# Variations on a minibinder for RNA polymerase subunit Rpo6

Our starting design was a 67-residue minibinder that laid its helices, loops and a strand against Rpo6, a subunit of DNA-directed RNA polymerase from Nitrososphaerota. Every structure and binding outcome here was predicted by computer, and none was measured in an assay.

Target sequence: MNKEENKEEFKIEVGPSKLTRFERAKIIGSRSLQISLGAPAFIKIPKDINDPIHVAIKELAAGSVPLSIRRAYPNGKSQNIPIEKLL

Starting binder: MKITFEDDTITVENYLLFSEEDRDIADRFVAKVFRENIKNPKLKVILEYLGGTYTYERLAILVWENQ

Structure prediction before any mutation:
């Protein structure tokens, strides 16, 4: 059944297929705080970047942020979505 | 689309149900309010059903990264 490859594709059922601007701001803020507290970055950090916010932005652009978000509709339908699926 | 602003709080109802166009309008409106209230660290945004509250620091990131 190789013609059915990609059948394990994650389906986004709540909200748009990409991060909203607010979700992106929240992710950058949360990740930058983790990094400022000593968490390892999951990208190679350019030498001219020395603040956690820019590191988090680069991580997000690379799809390397190890976080998920939860979305819900008013009717109660909800979904936990790995951030990499919304890029 | 229903957006209210009272008590230093902007509330956006049903944000995830907006069309892409309406969401962009709402995003720009919130950014404008934040820029006009840059001296108010109590400013926050609540997006119904998106989880959490967006405080001043997160609003600054929103504005900074999106102009």
């Amino acid at each position: 059944m190789n013609k059915e490859e990609n059948k394990e594709e994650f389906k986004i059922e709540v909200g748009p297929s990409k991060l909203t601007r607010f979700e992106r701001a929240k992710i950058i803020g949360s990740r930058s705080l983790q990094i400022s507290l000593g968490a390892p970055a999951f990208i190679k950090i350019p030498k001219d970047i020395n603040d956690p916010i820019h590191v988090a932005i680069k991580e997000l652009a690379a799809g390397s942020v190890p976080l998920s978000i939860r979305r819900a509709y008013p009717n109660g339908k909800s979904q936990n979505i790995p951030i990499e699926k919304l890029l | 689309m229903k957006i209210t602003f009272e008590d230093d709080t902007i509330t956006v109802e049903n944000y995830l149900l907006f069309s892409e166009e309406d969401r962009d309008i709402a995003d720009r409106f919130v950014a404008k309010v934040f820029r006009e209230n840059i001296k108010n660290p109590k400013l926050k945004v609540i997006l119904e059903y998106l989880g959490g509250t967006y405080t001043y620091e997160r609003l600054a990131i929103l504005v900074w990264e999106n102009q």

The binder's first helix brought Asp24 and Asp27 into salt bridges with target Arg21. Its second helix lay along the target's helical surface, over Ala25, Lys26 and Ile28. Binder side chains from several directions met at target Phe22, while the loop carrying binder Leu16 and Leu17 reached over to the target strand around Tyr73.

Each design carried one mutation in the binder and was compared with the baseline, meaning the best design up to that point.

## Alanine in place of Val45

With alanine in place of Val45, the design came out behind in the prediction. The valine had reached from the binder's third strand to target Phe22. The variant could not be placed reliably, but a shorter side chain plausibly left a gap beside that ring.

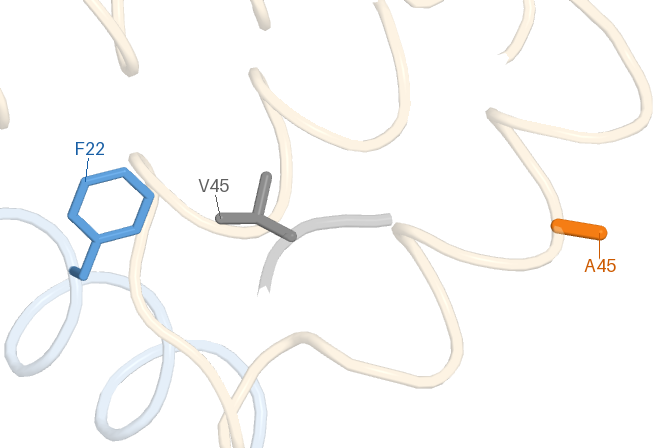
Alanine (orange) in place of Val45 (gray), overlaid on the earlier pose, with target Phe22 (blue). Dashes in these pictures mark polar contacts in a single prediction; the description keeps to bonds found in a majority of the models.

## Glutamine in place of Leu16

Glutamine in place of Leu16 was predicted to weaken binding greatly. This loop leucine had rested against Arg71 and Tyr73 on the target strand. No dependable pose emerged, so we can only infer that a polar amide suited that surface less than a hydrocarbon did.

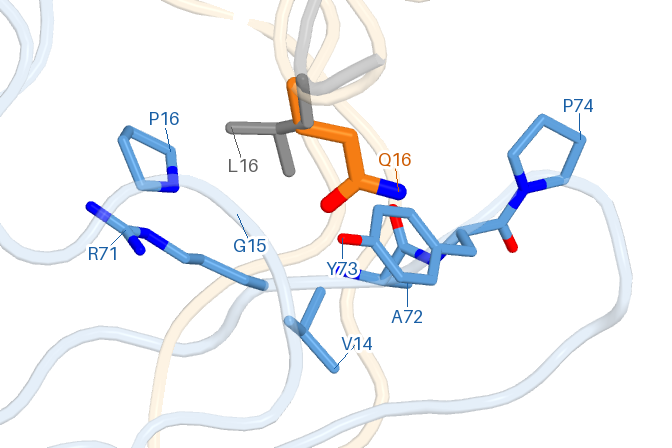
Glutamine in place of Leu16, overlaid on the earlier pose, with target Arg71 and Tyr73.

## Isoleucine in place of Tyr54

Isoleucine in place of Tyr54 was inferior by the score. From its loop, the tyrosine had touched target Phe22 and Lys26 and hydrogen-bonded to the Phe22 backbone. The new arrangement was uncertain, though isoleucine's lack of both ring and hydroxyl offered a likely explanation.

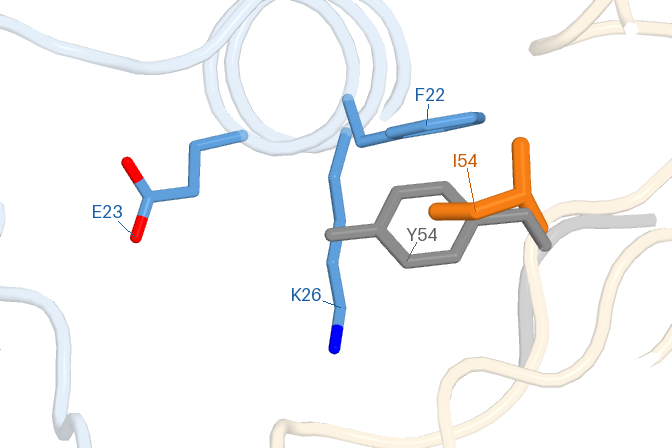
Isoleucine in place of Tyr54, with target Phe22, Glu23 and Lys26.

## Alanine in place of Tyr15

With alanine in place of Tyr15, the modelled interface deteriorated sharply. The loop tyrosine had covered target Thr20 and Phe22, whereas the variant found no convincing placement. A methyl group presumably could not cover the same area.

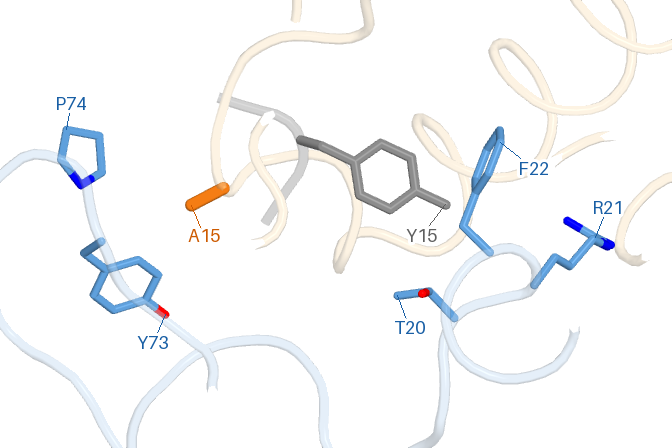
Alanine in place of Tyr15, overlaid on the earlier pose, with target Thr20, Arg21 and Phe22.

## Glutamate in place of Leu16

Glutamate in place of Leu16 came out far behind in the prediction. You might have expected an acid to pair with target Arg71, but no trustworthy pose appeared. Together with the glutamine result, this suggested that leucine's nonpolar contact with target Arg71 and Tyr73 was what mattered.

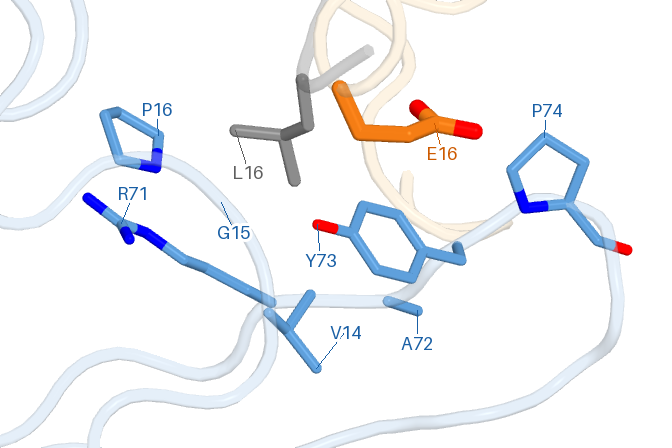
Glutamate in place of Leu16, overlaid on the earlier pose, with target Arg71 and Tyr73.

## Tyrosine in place of Ile61

Tyrosine in place of Ile61 was predicted to be deleterious. The isoleucine, on the second helix, had nestled against target Ala25 and Ile28. The tyrosine's contacts remained unresolved; perhaps its long, rigid ring fitted poorly between the helices.

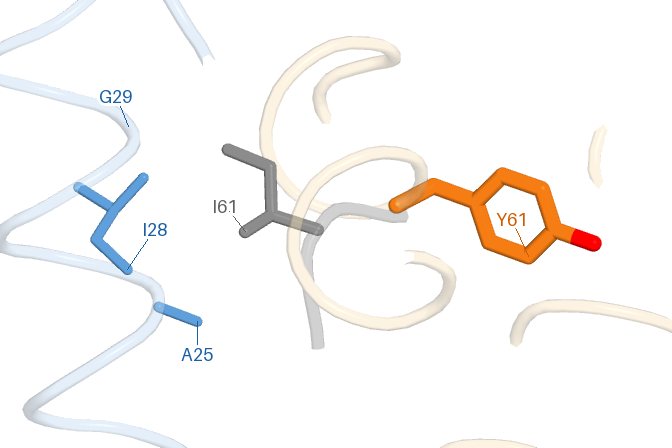
Tyrosine in place of Ile61, with target Ala25, Ile28 and Gly29.

## Phenylalanine in place of Leu62

With phenylalanine in place of Leu62, the modelled interface improved, and this design became the baseline. Both side chains reached from the second helix to target Arg21 and Phe22. Since the partners were unchanged, the gain may have come from a broad, flat ring fitting them more fully.

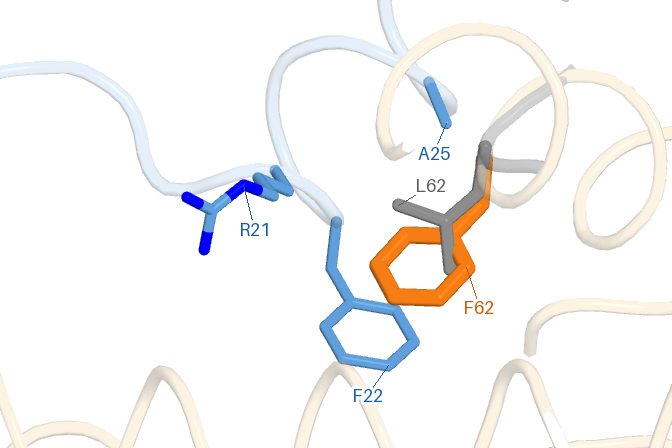
Phenylalanine in place of Leu62, with target Arg21, Phe22 and Ala25.

## Arginine in place of Tyr15

Arginine in place of Tyr15 was far inferior to the new baseline by the score. The tyrosine's seat on target Thr20 and Phe22 gave way to an uncertain pose. With both alanine and arginine faring badly, this position seemed to need the aromatic ring more than bulk alone.

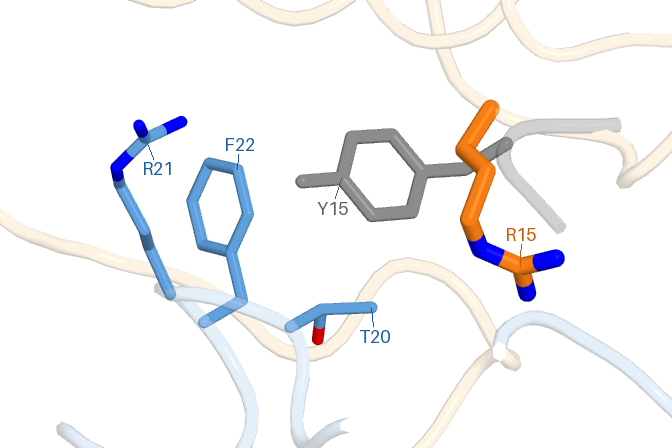
Arginine in place of Tyr15, overlaid on the earlier pose, with target Thr20, Arg21 and Phe22.

## Methionine in place of Val30

Methionine in place of Val30 was predicted to weaken binding. Either residue touched target Phe22 from the first helix, so the contacts did not explain the difference. Possibly the longer, more flexible chain was harder to accommodate.

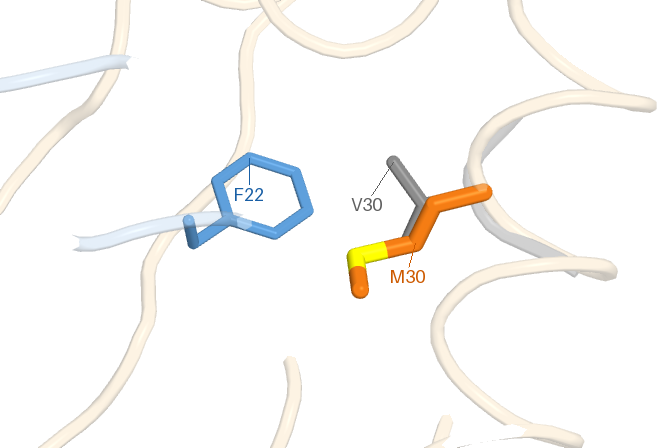
Methionine in place of Val30, with target Phe22.

## Aspartate in place of Arg58

Aspartate in place of Arg58 was predicted to be strongly deleterious. The arginine, on the second helix, had leaned on target Lys26 and hydrogen-bonded to target Ser30. The variant had no reliable pose, and losing arginine's long reach may have been costly in this baseline.

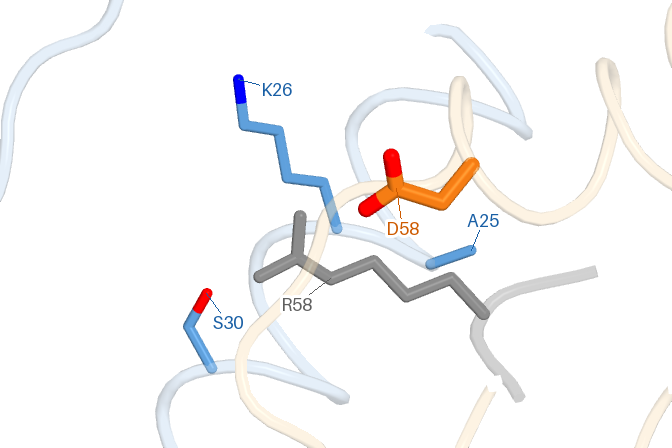
Aspartate in place of Arg58, overlaid on the earlier pose, with target Ala25, Lys26 and Ser30.

## Glycine in place of Tyr49

Glycine in place of Tyr49 came out ahead in the prediction and joined Phe62 in the baseline. The loop tyrosine had lain against target Ala72, Tyr73 and Pro74, with a hydrogen bond between its backbone and that of Ala72. Glycine kept only that bond. Lost contacts hardly explained a gain, but glycine's backbone freedom may have let the loop settle with less strain.

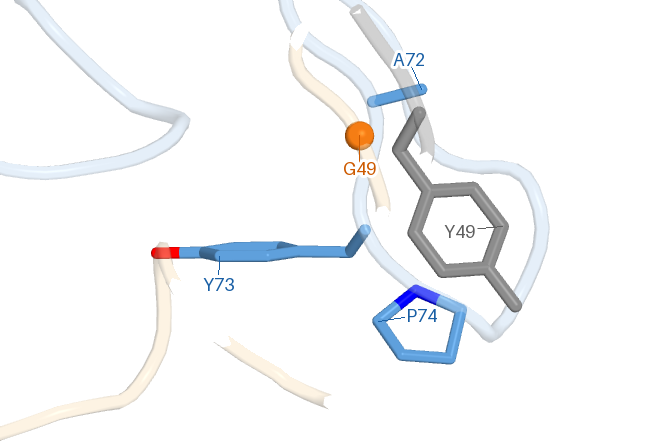
Glycine in place of Tyr49, with target Ala72, Tyr73 and Pro74.

## Asparagine in place of Ile61

With asparagine in place of Ile61, the modelled interface deteriorated. Asparagine still met target Ala25 but no longer reached Ile28. Binder Arg58 also let go of target Lys26 and Ser30, and binder Trp64 left target His54. Taken with the tyrosine result, this pointed to a medium-sized aliphatic side chain here.

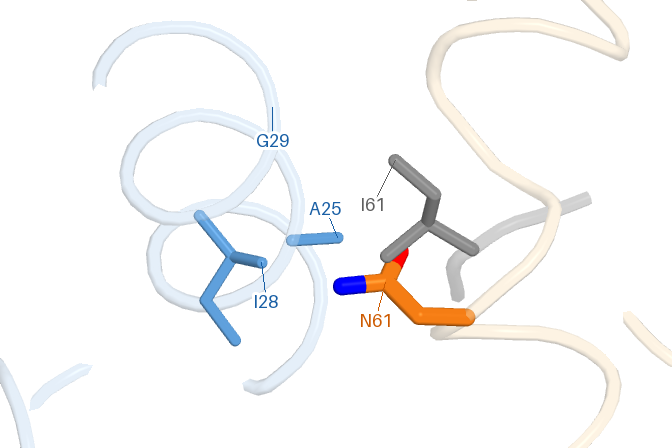
Asparagine in place of Ile61, with target Ala25, Ile28 and Gly29.

## Lysine in place of Leu47

Lysine in place of Leu47 was predicted to weaken binding severely. The leucine, on the third strand, had formed part of the nonpolar surround of target Phe22. The variant could not be positioned with confidence, probably because burying a charge beside that ring was expensive.

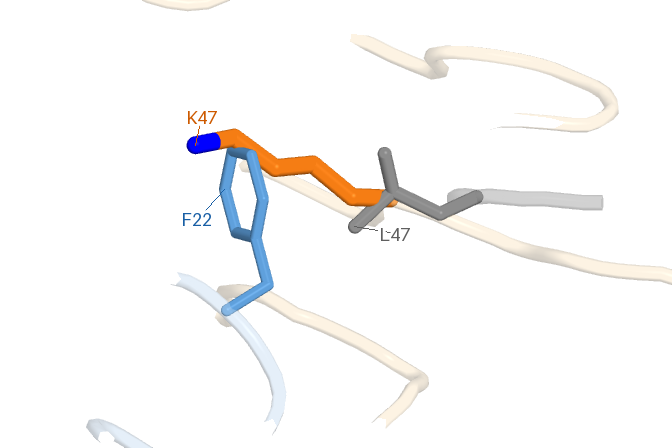
Lysine in place of Leu47, overlaid on the earlier pose, with target Phe22.

## Isoleucine in place of Leu50

Isoleucine in place of Leu50 was predicted to be roughly neutral, so the baseline kept leucine. Both isomers rested against target Glu23, and this loop position appeared indifferent to where the side chain branched.

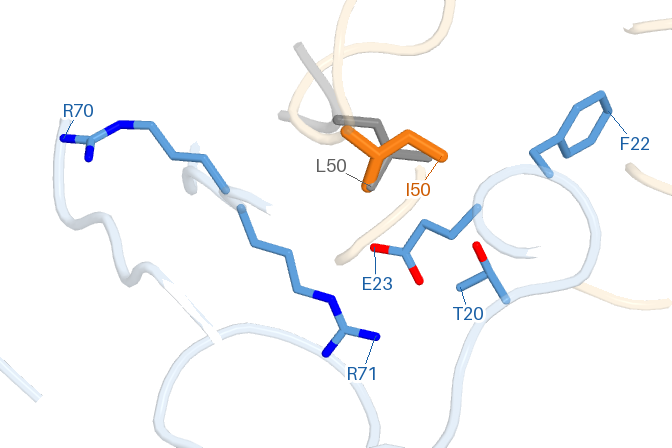
Isoleucine in place of Leu50, with target Glu23 and neighbors including Thr20 and Arg70.

## Histidine in place of Glu65

Histidine in place of Glu65 came out about level in the prediction and was not kept. Near the end of the second helix, glutamate had formed a salt bridge with target Arg24; histidine turned instead to target Ile53 and Ile57. Binder Trp64 lost target His54 and Ile57, binder Asn66 shifted its hydrogen bond to the backbone of target Arg21, and binder Arg58 drew close to the like charge of target Lys26. The gains and losses apparently cancelled.

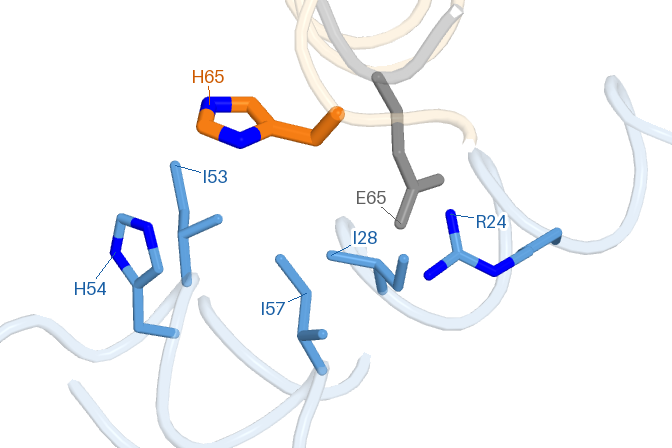
Histidine in place of Glu65, with target Arg24, Ile53, His54 and Ile57.

## Tryptophan in place of Asp27

Tryptophan in place of Asp27 was far inferior by the score. It still touched target Arg21 and Phe22 from the first helix, but the salt bridge to Arg21 was gone. Elsewhere, binder Tyr54 and Ile61 gained contacts while binder Leu16, Arg23 and Arg58 lost some. The missing charge pair, and shifts around the bulky ring, probably outweighed the gains.

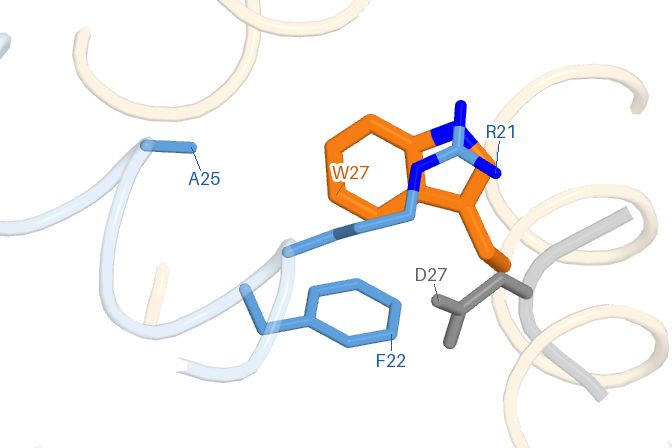
Tryptophan in place of Asp27, with target Arg21, Phe22 and Ala25.

## Aspartate in place of Arg58

Aspartate in place of Arg58, now made alongside Gly49 and Phe62, was predicted to strengthen binding greatly and entered the baseline. Arginine had touched target Lys26 and hydrogen-bonded to Ser30. Aspartate gave up that bond but stayed against Lys26 and formed a salt bridge with it, while a backbone hydrogen bond to the same lysine passed from binder Gly51 to Thr53.

Trading a like charge for an opposite one plausibly helped. Recall, though, that this mutation had earlier come out far behind, and the two baselines differed only at position 49. Perhaps glycine there allowed an arrangement in which the charges could pair, although the contacts did not establish how.

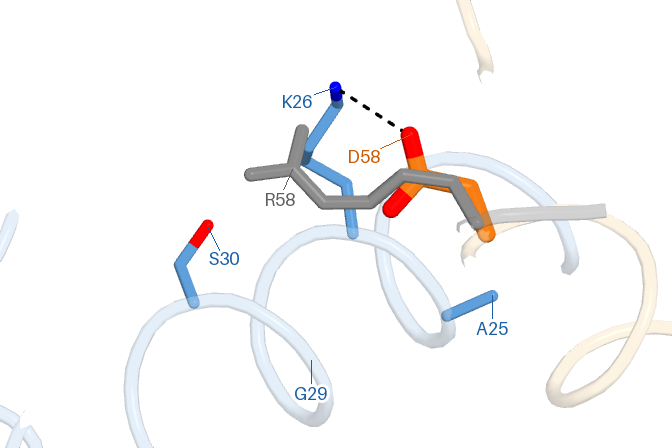
Aspartate in place of Arg58, with target Ala25, Lys26, Gly29 and Ser30.

## Glycine in place of Leu50

Glycine in place of Leu50 was about equal by the score, and the baseline stood. Leucine's contact with target Glu23 disappeared, and the new glycine took over from binder Gly49 in bonding to the backbone of target Ala72. Target Phe22 gained contact with binder Val45 and lost it with Asp27. The loop seemed able to rearrange at little cost.

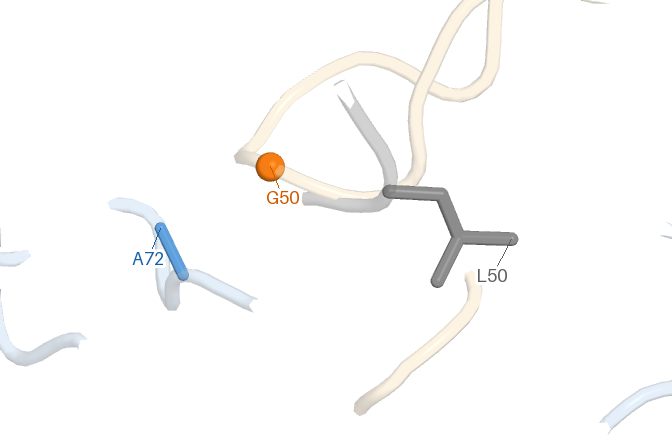
Glycine in place of Leu50, with the old binder overlaid on the new pose beside target Ala72.

## Gly49, Asp58 and Phe62 together

The best design carried glycine in place of Tyr49, aspartate in place of Arg58 and phenylalanine in place of Leu62. It was far superior to the start by the score, and its interface was predicted with confidence.

Final binder: MKITFEDDTITVENYLLFSEEDRDIADRFVAKVFRENIKNPKLKVILEGLGGTYTYEDLAIFVWENQ

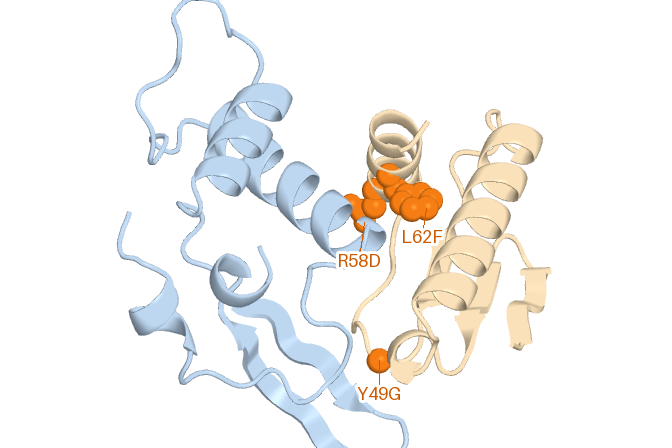
The final complex, with the target pale blue, the binder pale orange and the side chains that differ from the start as orange spheres.

So what did this target want from a binder? The predictions favored a close, largely nonpolar fit around target Phe22, with aromatic rings at binder positions 15, 54 and 62, leucine at 47, and valine at 30 and 45. On either side, they favored leucine at 16 against target Arg71 and Tyr73, and isoleucine at 61 against target Ala25 and Ile28.

They also favored aspartate at binder position 27 facing target Arg21, and aspartate at 58 facing target Lys26, the latter only once glycine occupied 49. Binder positions 50 and 65 tolerated the alternatives tried.

The predictions argued against putting polar or charged groups at the nonpolar contacts, removing the rings at 15 and 54, enlarging 30 or 61, and trading the acid at 27 for bulk. And as position 58 showed, the side chain they favored could depend on the rest of the binder.